Interviewer: The target is an HTH rpiR-type domain-containing protein, and a nanobody is modelled against a site spanning its helices, strands and loops.

The target sequence is: MSKYNKLWQYIKDNKAGDFELSFDELGQQAGVALDHSFLRYKKELPAYGFEVQKISLKNKVVKFHQL

The starting nanobody is: ELQLVESGGGLVQAGGSLTVSCAASGDTFGILAMGWSRQAPGKERELVAEIDDDGNTDYADTVKGRFTISRDNAKNTLYLQMNSLKPEDTAMYYCAALQIRRGRWVMHWGQGTQVTVSG

Backbone model:
Amino acid sequence: MSKYNKLWQYIKDNKAGDFELSFDELGQQAGVALDHSFLRYKKELPAYGFEVQKISLKNKVVKFHQL
Amino acid sequence: ELQLVESGGGLVQAGGSLTVSCAASGDTFGILAMGWSRQAPGKERELVAEIDDDGNTDYADTVKGRFTISRDNAKNTLYLQMNSLKPEDTAMYYCAALQIRRGRWVMHWGQGTQVTVSG
């Protein structure tokens, strides 16, 4: 079971199209402490119908795209 | 601890080119994104370029088309190629890197390298 399954399920259930989640919101929705493994586990997201499009330093968000 | 050290700054004439570099050392694992900010005297710090772990880039409108950010993962080095330089580009240029540490998003900064554009 993925460490980030709760976050991916949240995205699948609540999001469509292109959207952003702030770094704070990612931490809240994940239900676990985020760490560097996010870079590895984000590759699971296509199985939920989405992908990480970009990590933005300027806006402190992760941008997502619906496949 | 992640350490960021910039180099390559200097004096250049308007219209010229310059490359600045940022060497990352120490705890370099898990860097999610890196970028370049600049601060001129009396102005706020401005993020001018960024690159994420997948190589996606973004630029401030003021430098788009003139500046190119790149990363050499084998050398843990970030670059900013600056072309068609203008006096308005004069600033201290700072390297930035984003990591997640103990559940927190942490932005690391270097000490900066001065770029001065005359003319």

What does the site offer?

Designer: The target presents hydrophobic Phe23, Leu34, Leu39, Ile55 and Leu57, along with positively charged Lys42, Lys54, Lys58 and Lys60. Every structure and binding effect we discuss is predicted by computation, not measured. Each mutant is built on and compared with the incumbent, the best design so far.

Interviewer: Take E50Y. Binder Glu50, in CDR2, forms a salt bridge with target Lys54, rests against Ser56 and Leu57, and hydrogen-bonds to the backbone of Leu57 and Lys58.

Designer: It is computed to be unfavorable. Tyrosine hydrogen-bonds to target Ser56, and binder Asp58 takes over the salt bridge, but that probably cannot replace glutamate's backbone bonds.

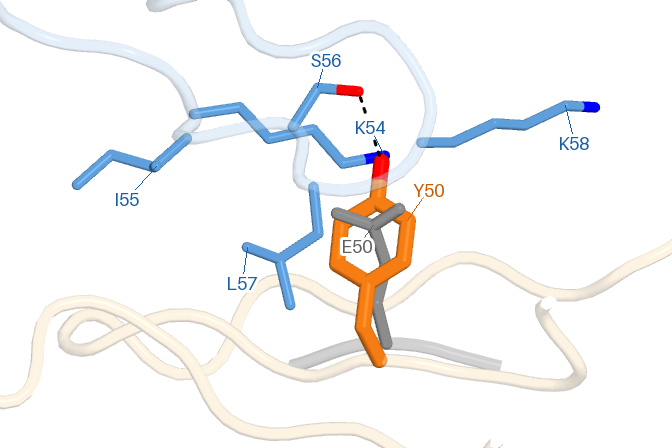
E50Y beside target Lys54 to Lys58, with the old side chain gray, the new one orange and target residues blue. Each close-up shows one of several predicted models, with close polar atoms joined by dashes; the text follows the consensus of the predictions, so the two can differ.

Interviewer: What about M107L, in CDR3, where the methionine lies against target Leu57?

Designer: That is computed to be neutral, so the incumbent stays. Leucine hardly reaches Leu57, suggesting that this contact matters little.

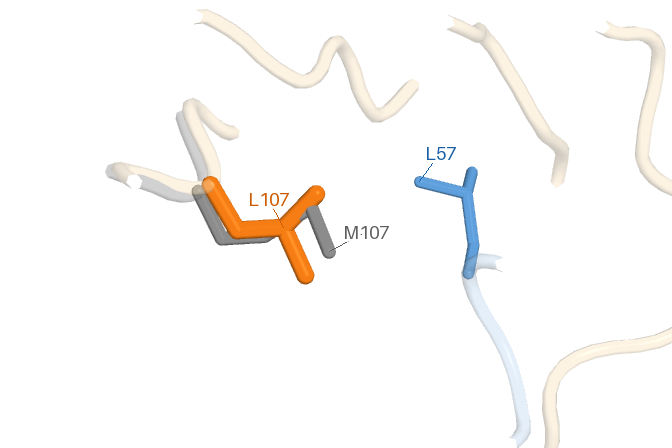
M107L near target Leu57.

Interviewer: And D53N/W105F? Binder Asp53 touches target Leu39 and pairs with Lys42. Binder Trp105 contacts target Phe23, Leu26 and Leu34, and hydrogen-bonds to Phe23's backbone.

Designer: Together they are computed to be unfavorable. Asparagine loses the salt bridge, phenylalanine loses the hydrogen bond and Leu26, and target Lys54 switches from binder Glu50 to Asp58. Either substitution could be responsible.

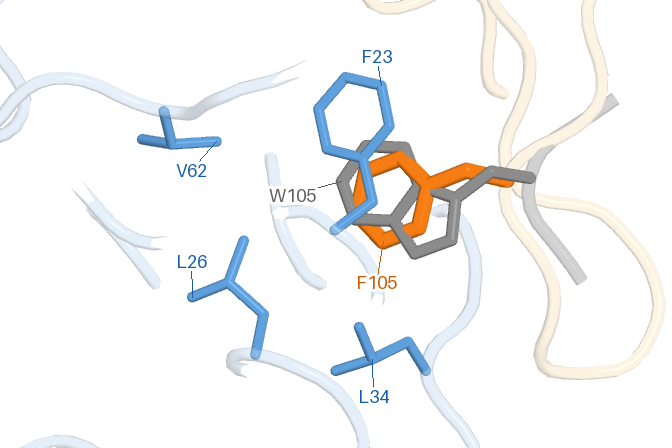
W105F among target Phe23, Leu26 and Leu34.

Interviewer: D53Q/N56D changes that same partner of target Lys42, plus binder Asn56, which hydrogen-bonds to the backbone of target Gln53.

Designer: This mutant is computed to be unfavorable. Both polar interactions disappear, as does the packing of binder Asp52 against target Ile55. Any of these losses may contribute.

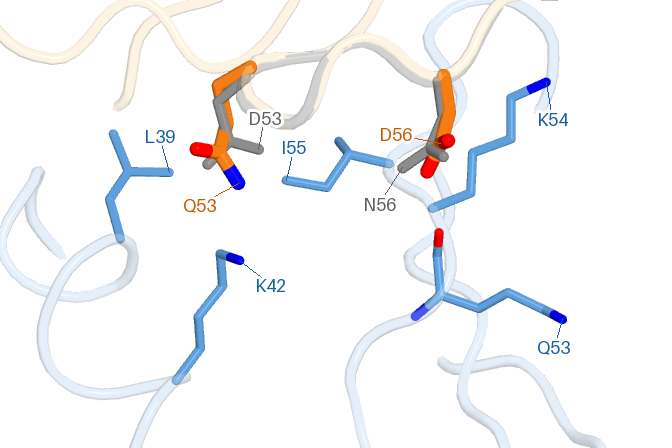
D53Q/N56D with target Leu39, Lys42, Gln53 and Lys54.

Interviewer: In CDR1, binder Leu32 sits against target Leu39 and Ile55. What does L32H do?

Designer: Its computed effect is unfavorable. Histidine keeps those neighbors and adds target His36 and Phe38, but a polar ring probably suits this greasy patch less well.

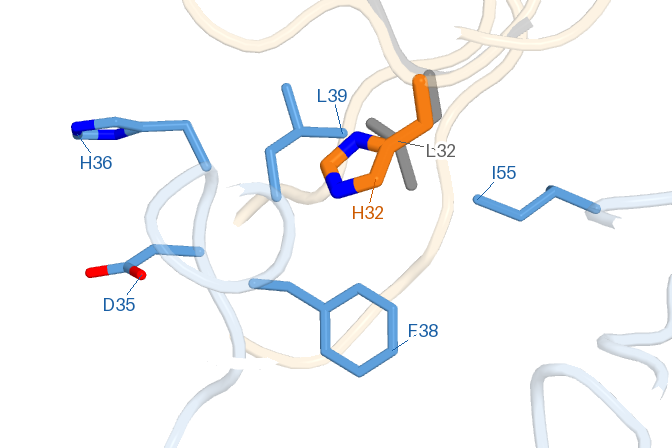
L32H among target His36, Phe38, Leu39 and Ile55.

Interviewer: L32G/G103I replaces that leucine along with binder Gly103, whose backbone hydrogen-bonds to that of target Leu34.

Designer: The pair is computed to be unfavorable. Glycine scarcely meets target Leu39 and Ile55, the backbone bond goes, and binder Trp105 loses target Leu26 and Leu34. Lost packing and a shifted CDR3 are both plausible causes.

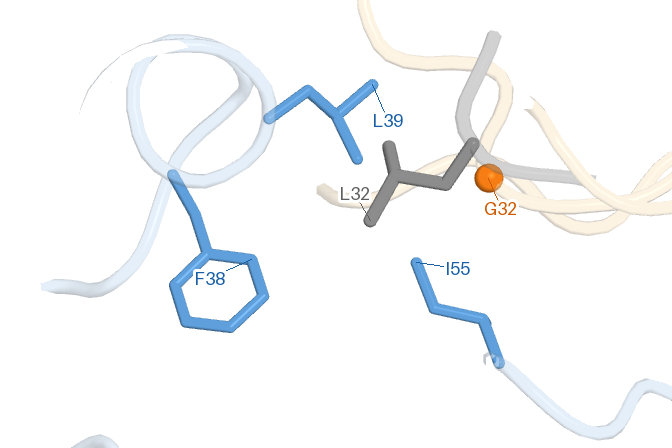
L32G facing target Phe38, Leu39 and Ile55.

Interviewer: How does D53M/W105F fare, changing the aspartate by target Lys42 and the tryptophan by target Phe23?

Designer: It is computed to be unfavorable. Methionine keeps target Leu39 without the salt bridge, and phenylalanine again lacks the hydrogen bond. Lost charge is a likely contributor, though this mutant does not isolate it.

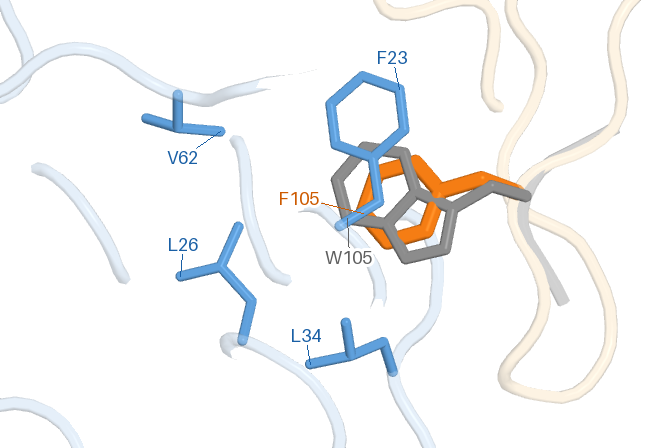
W105F beside target Phe23, Leu26, Leu34 and Val62.

Interviewer: What about D53R alone, at that contact with target Leu39 and Lys42?

Designer: Reversing the charge is computed to be unfavorable. Arginine still touches Leu39 but cannot pair with lysine, and binder Asp52 loses its packing against target Ile55. The acid appears to matter here.

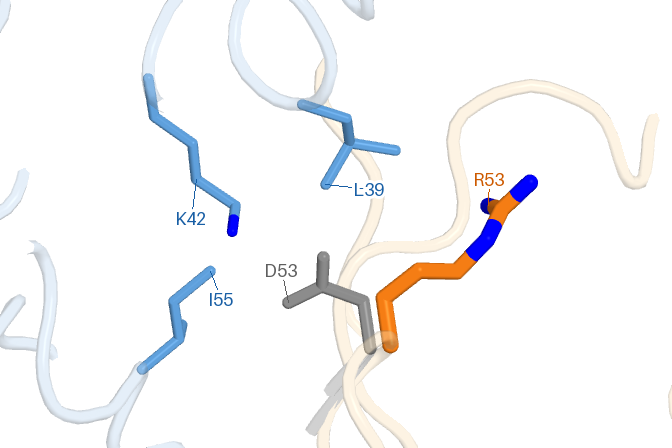
D53R near target Leu39, Lys42 and Ile55.

Interviewer: Consider D58R. Binder Asp58 leans on target Lys54.

Designer: The computed result is unfavorable. Arginine lies against target Lys58, and binder Glu50 loses its salt bridge with Lys54. Repulsion between like charges is a likely reason.

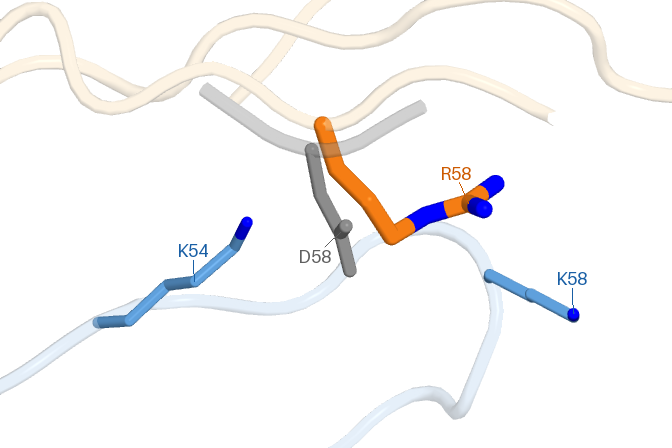
D58R with target Lys54 and Lys58.

Interviewer: Binder Thr57, in CDR2, only grazes target Lys54. What happens with T57L?

Designer: It is computed to be favorable and becomes the incumbent. The leucine also only grazes Lys54, while neighboring binder Asn56 now settles against that lysine. A small loop adjustment is possible, but the contacts do not clearly explain the gain.

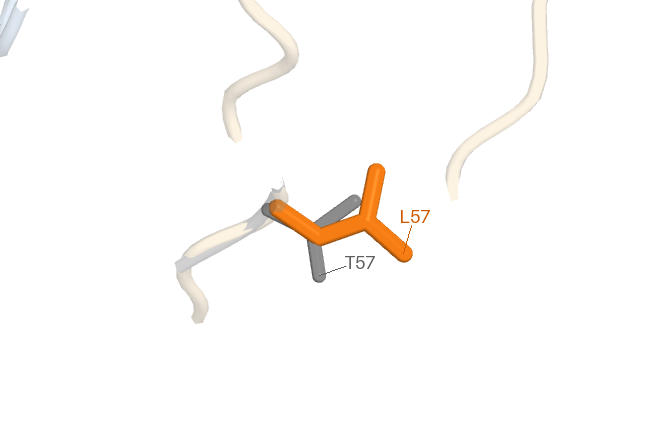
T57L, with no target residue close enough to be drawn.

Interviewer: And W105T/M107I? The tryptophan covers target Phe23, Leu26 and Leu34, and the methionine meets target Leu57.

Designer: The combination is computed to be favorable, so both substitutions carry forward. Threonine keeps only Phe23, without the hydrogen bond, isoleucine meets target Lys60, and binder Leu32 gains Phe23. The smaller residue may let the surfaces fit differently, but neither substitution can take the credit alone.

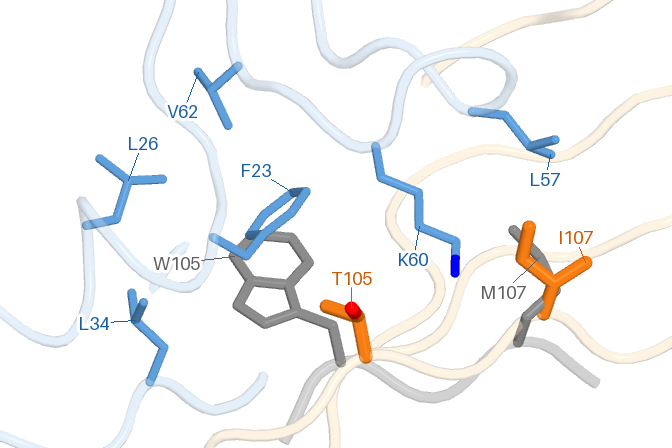
W105T/M107I with target Phe23, Leu26, Leu34, Leu57 and Lys60.

Interviewer: D53Y/G103R alters the aspartate paired with target Lys42 and the glycine bonded to target Leu34.

Designer: Against the new incumbent, it is computed to be unfavorable. Arginine preserves the backbone bond and adds target Ala33, while tyrosine keeps target Leu39 but forfeits the salt bridge. That loss fits the other mutants at binder position 53, although arginine may contribute.

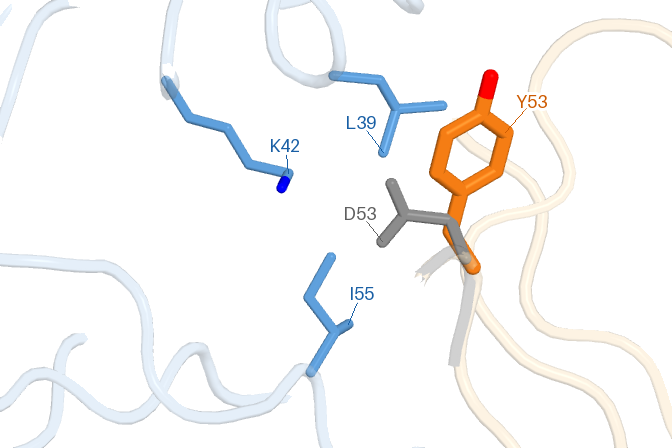
D53Y beside target Leu39, Lys42 and Ile55.

Interviewer: Binder Asp54 also forms a salt bridge with target Lys42. What about D54P?

Designer: Proline there is computed to be strongly unfavorable. It hardly touches Lys42, and binder Asp58 loses target Lys54. Beyond removing a charge, its rigid ring may distort CDR2.

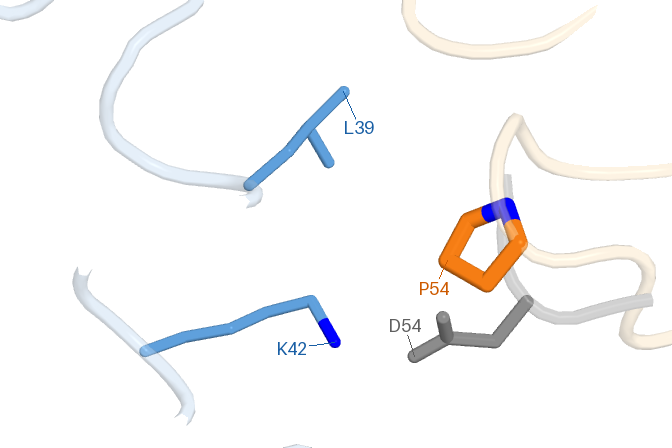
D54P near target Leu39 and Lys42.

Interviewer: Binder Leu32 now contacts target Phe23, Leu39 and Ile55. How does L32Q fare?

Designer: It is computed to be strongly unfavorable. No reliable arrangement of the complex emerges, so new contacts are unknown. A polar amide is presumably costly to bury in that hydrophobic patch.

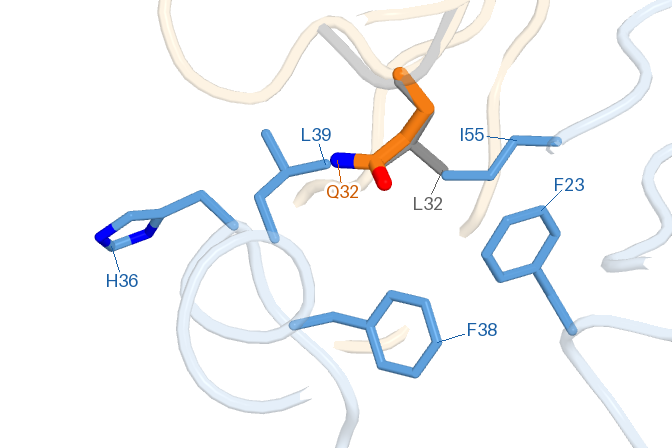
L32Q with target Phe23, Leu39 and Ile55.

Interviewer: Take F29L, in CDR1. In the incumbent, the phenylalanine just brushes target His36.

Designer: This substitution is computed to be favorable and joins the incumbent. Leucine nestles against His36, although binder Leu98 loses target Phe23. The smaller side chain may simply fit better beside the histidine.

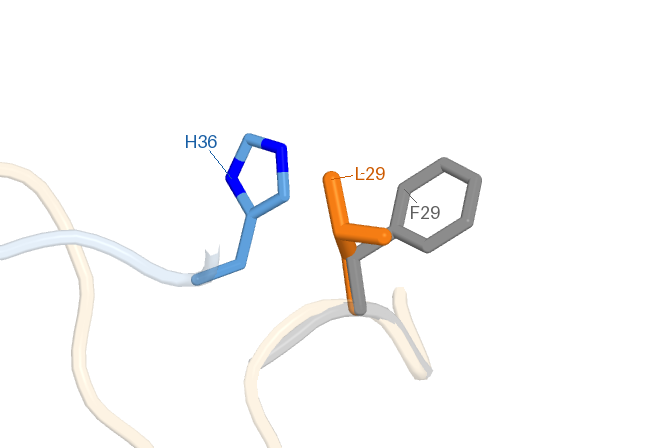
F29L beside target His36.

Interviewer: What about G30Y/E50Y? Binder Gly30 has marginal contact with target His36, while binder Glu50 holds target Lys54 and the backbone of Leu57 and Lys58.

Designer: The computed effect is strongly unfavorable, and the binder cannot be placed with confidence. E50Y is unfavorable alone in the starting design, so it probably contributes, and bulk at position 30 may add to the cost.

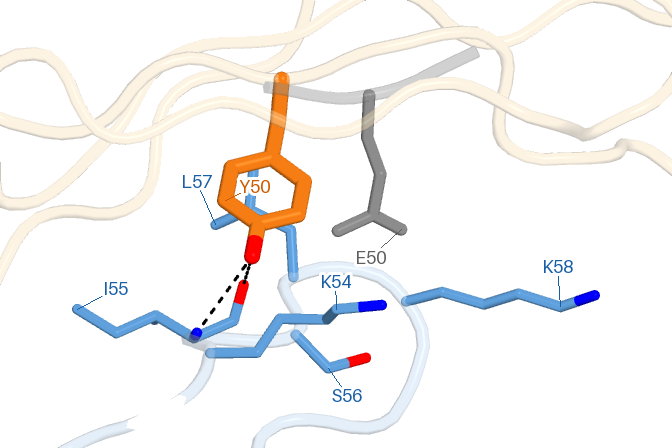
E50Y alongside target Lys54 to Lys58.

Interviewer: Binder Ile100, in CDR3, rests on target Leu34 and Asp35. What does I100D do?

Designer: It is computed to be strongly unfavorable, leaving no trustworthy pose to inspect. Aspartate would plausibly sacrifice hydrophobic contact with Leu34 and repel Asp35.

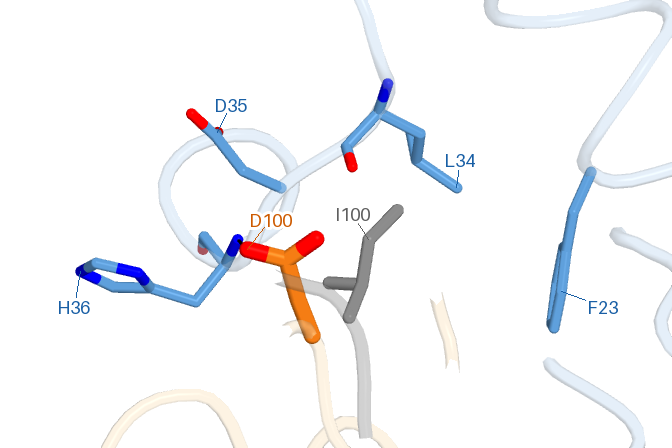
I100D near target Phe23, Leu34, Asp35 and His36.

Interviewer: I31L/I100V changes that same isoleucine, plus binder Ile31, which skims target Leu39.

Designer: The pair is computed to be neutral and is not kept. Leucine remains peripheral, and valine retains target Leu34 and Asp35, suggesting that a smaller hydrophobic residue can serve there.

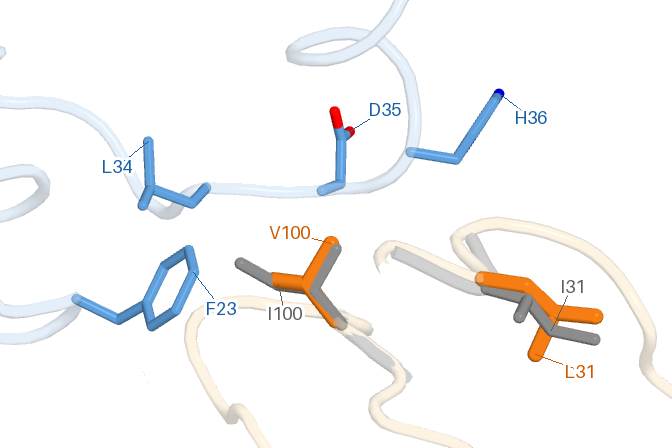
I31L/I100V with target Phe23, Leu34, Asp35 and His36.

Interviewer: Which design comes out best overall?

Designer: The one carrying F29L/T57L/W105T/M107I. It is computed to be far more favorable than the start, with a confidently predicted interface.

Its sequence is: ELQLVESGGGLVQAGGSLTVSCAASGDTLGILAMGWSRQAPGKERELVAEIDDDGNLDYADTVKGRFTISRDNAKNTLYLQMNSLKPEDTAMYYCAALQIRRGRTVIHWGQGTQVTVSG

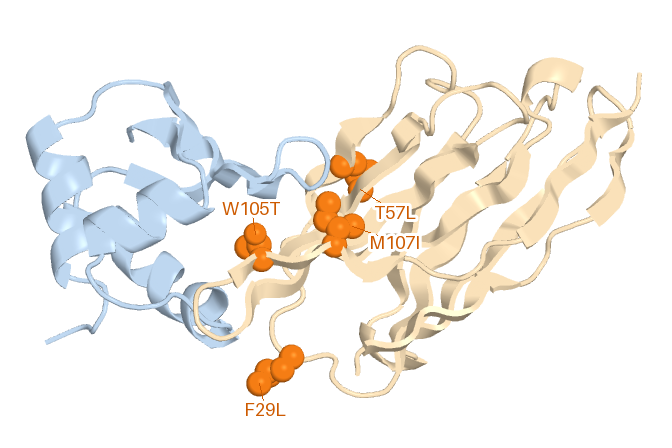
The whole final complex, with the target pale blue, the binder pale orange and side chains that differ from the start as orange spheres.

Interviewer: So what does this target want from a binder?

Designer: The predictions favor an acidic CDR2 facing the target's lysines, with binder Glu50 at Lys54 and binder Asp53 and Asp54 at Lys42. Binder Glu50, Asp52, Asn56 and Gly103 also hydrogen-bond to the target's backbone.

Elsewhere they favor aliphatic side chains: binder Leu32 on target Phe23, Leu39 and Ile55, binder Leu29 by target His36, and isoleucine or perhaps valine at binder position 100 against target Leu34. Binder Ala33, Leu47 and Leu98 surround target Leu57. Binder Thr105 and Ile107 are favored as a pair, so tryptophan is dispensable, and the binder's own Leu57 helps for unclear reasons.

The predictions argue against removing the salt-bridging acids, placing proline at binder position 54 or arginine at 58, and introducing polar residues at 32 or an acid at 100. Matching the chemistry of each patch appears to matter more than touching additional residues.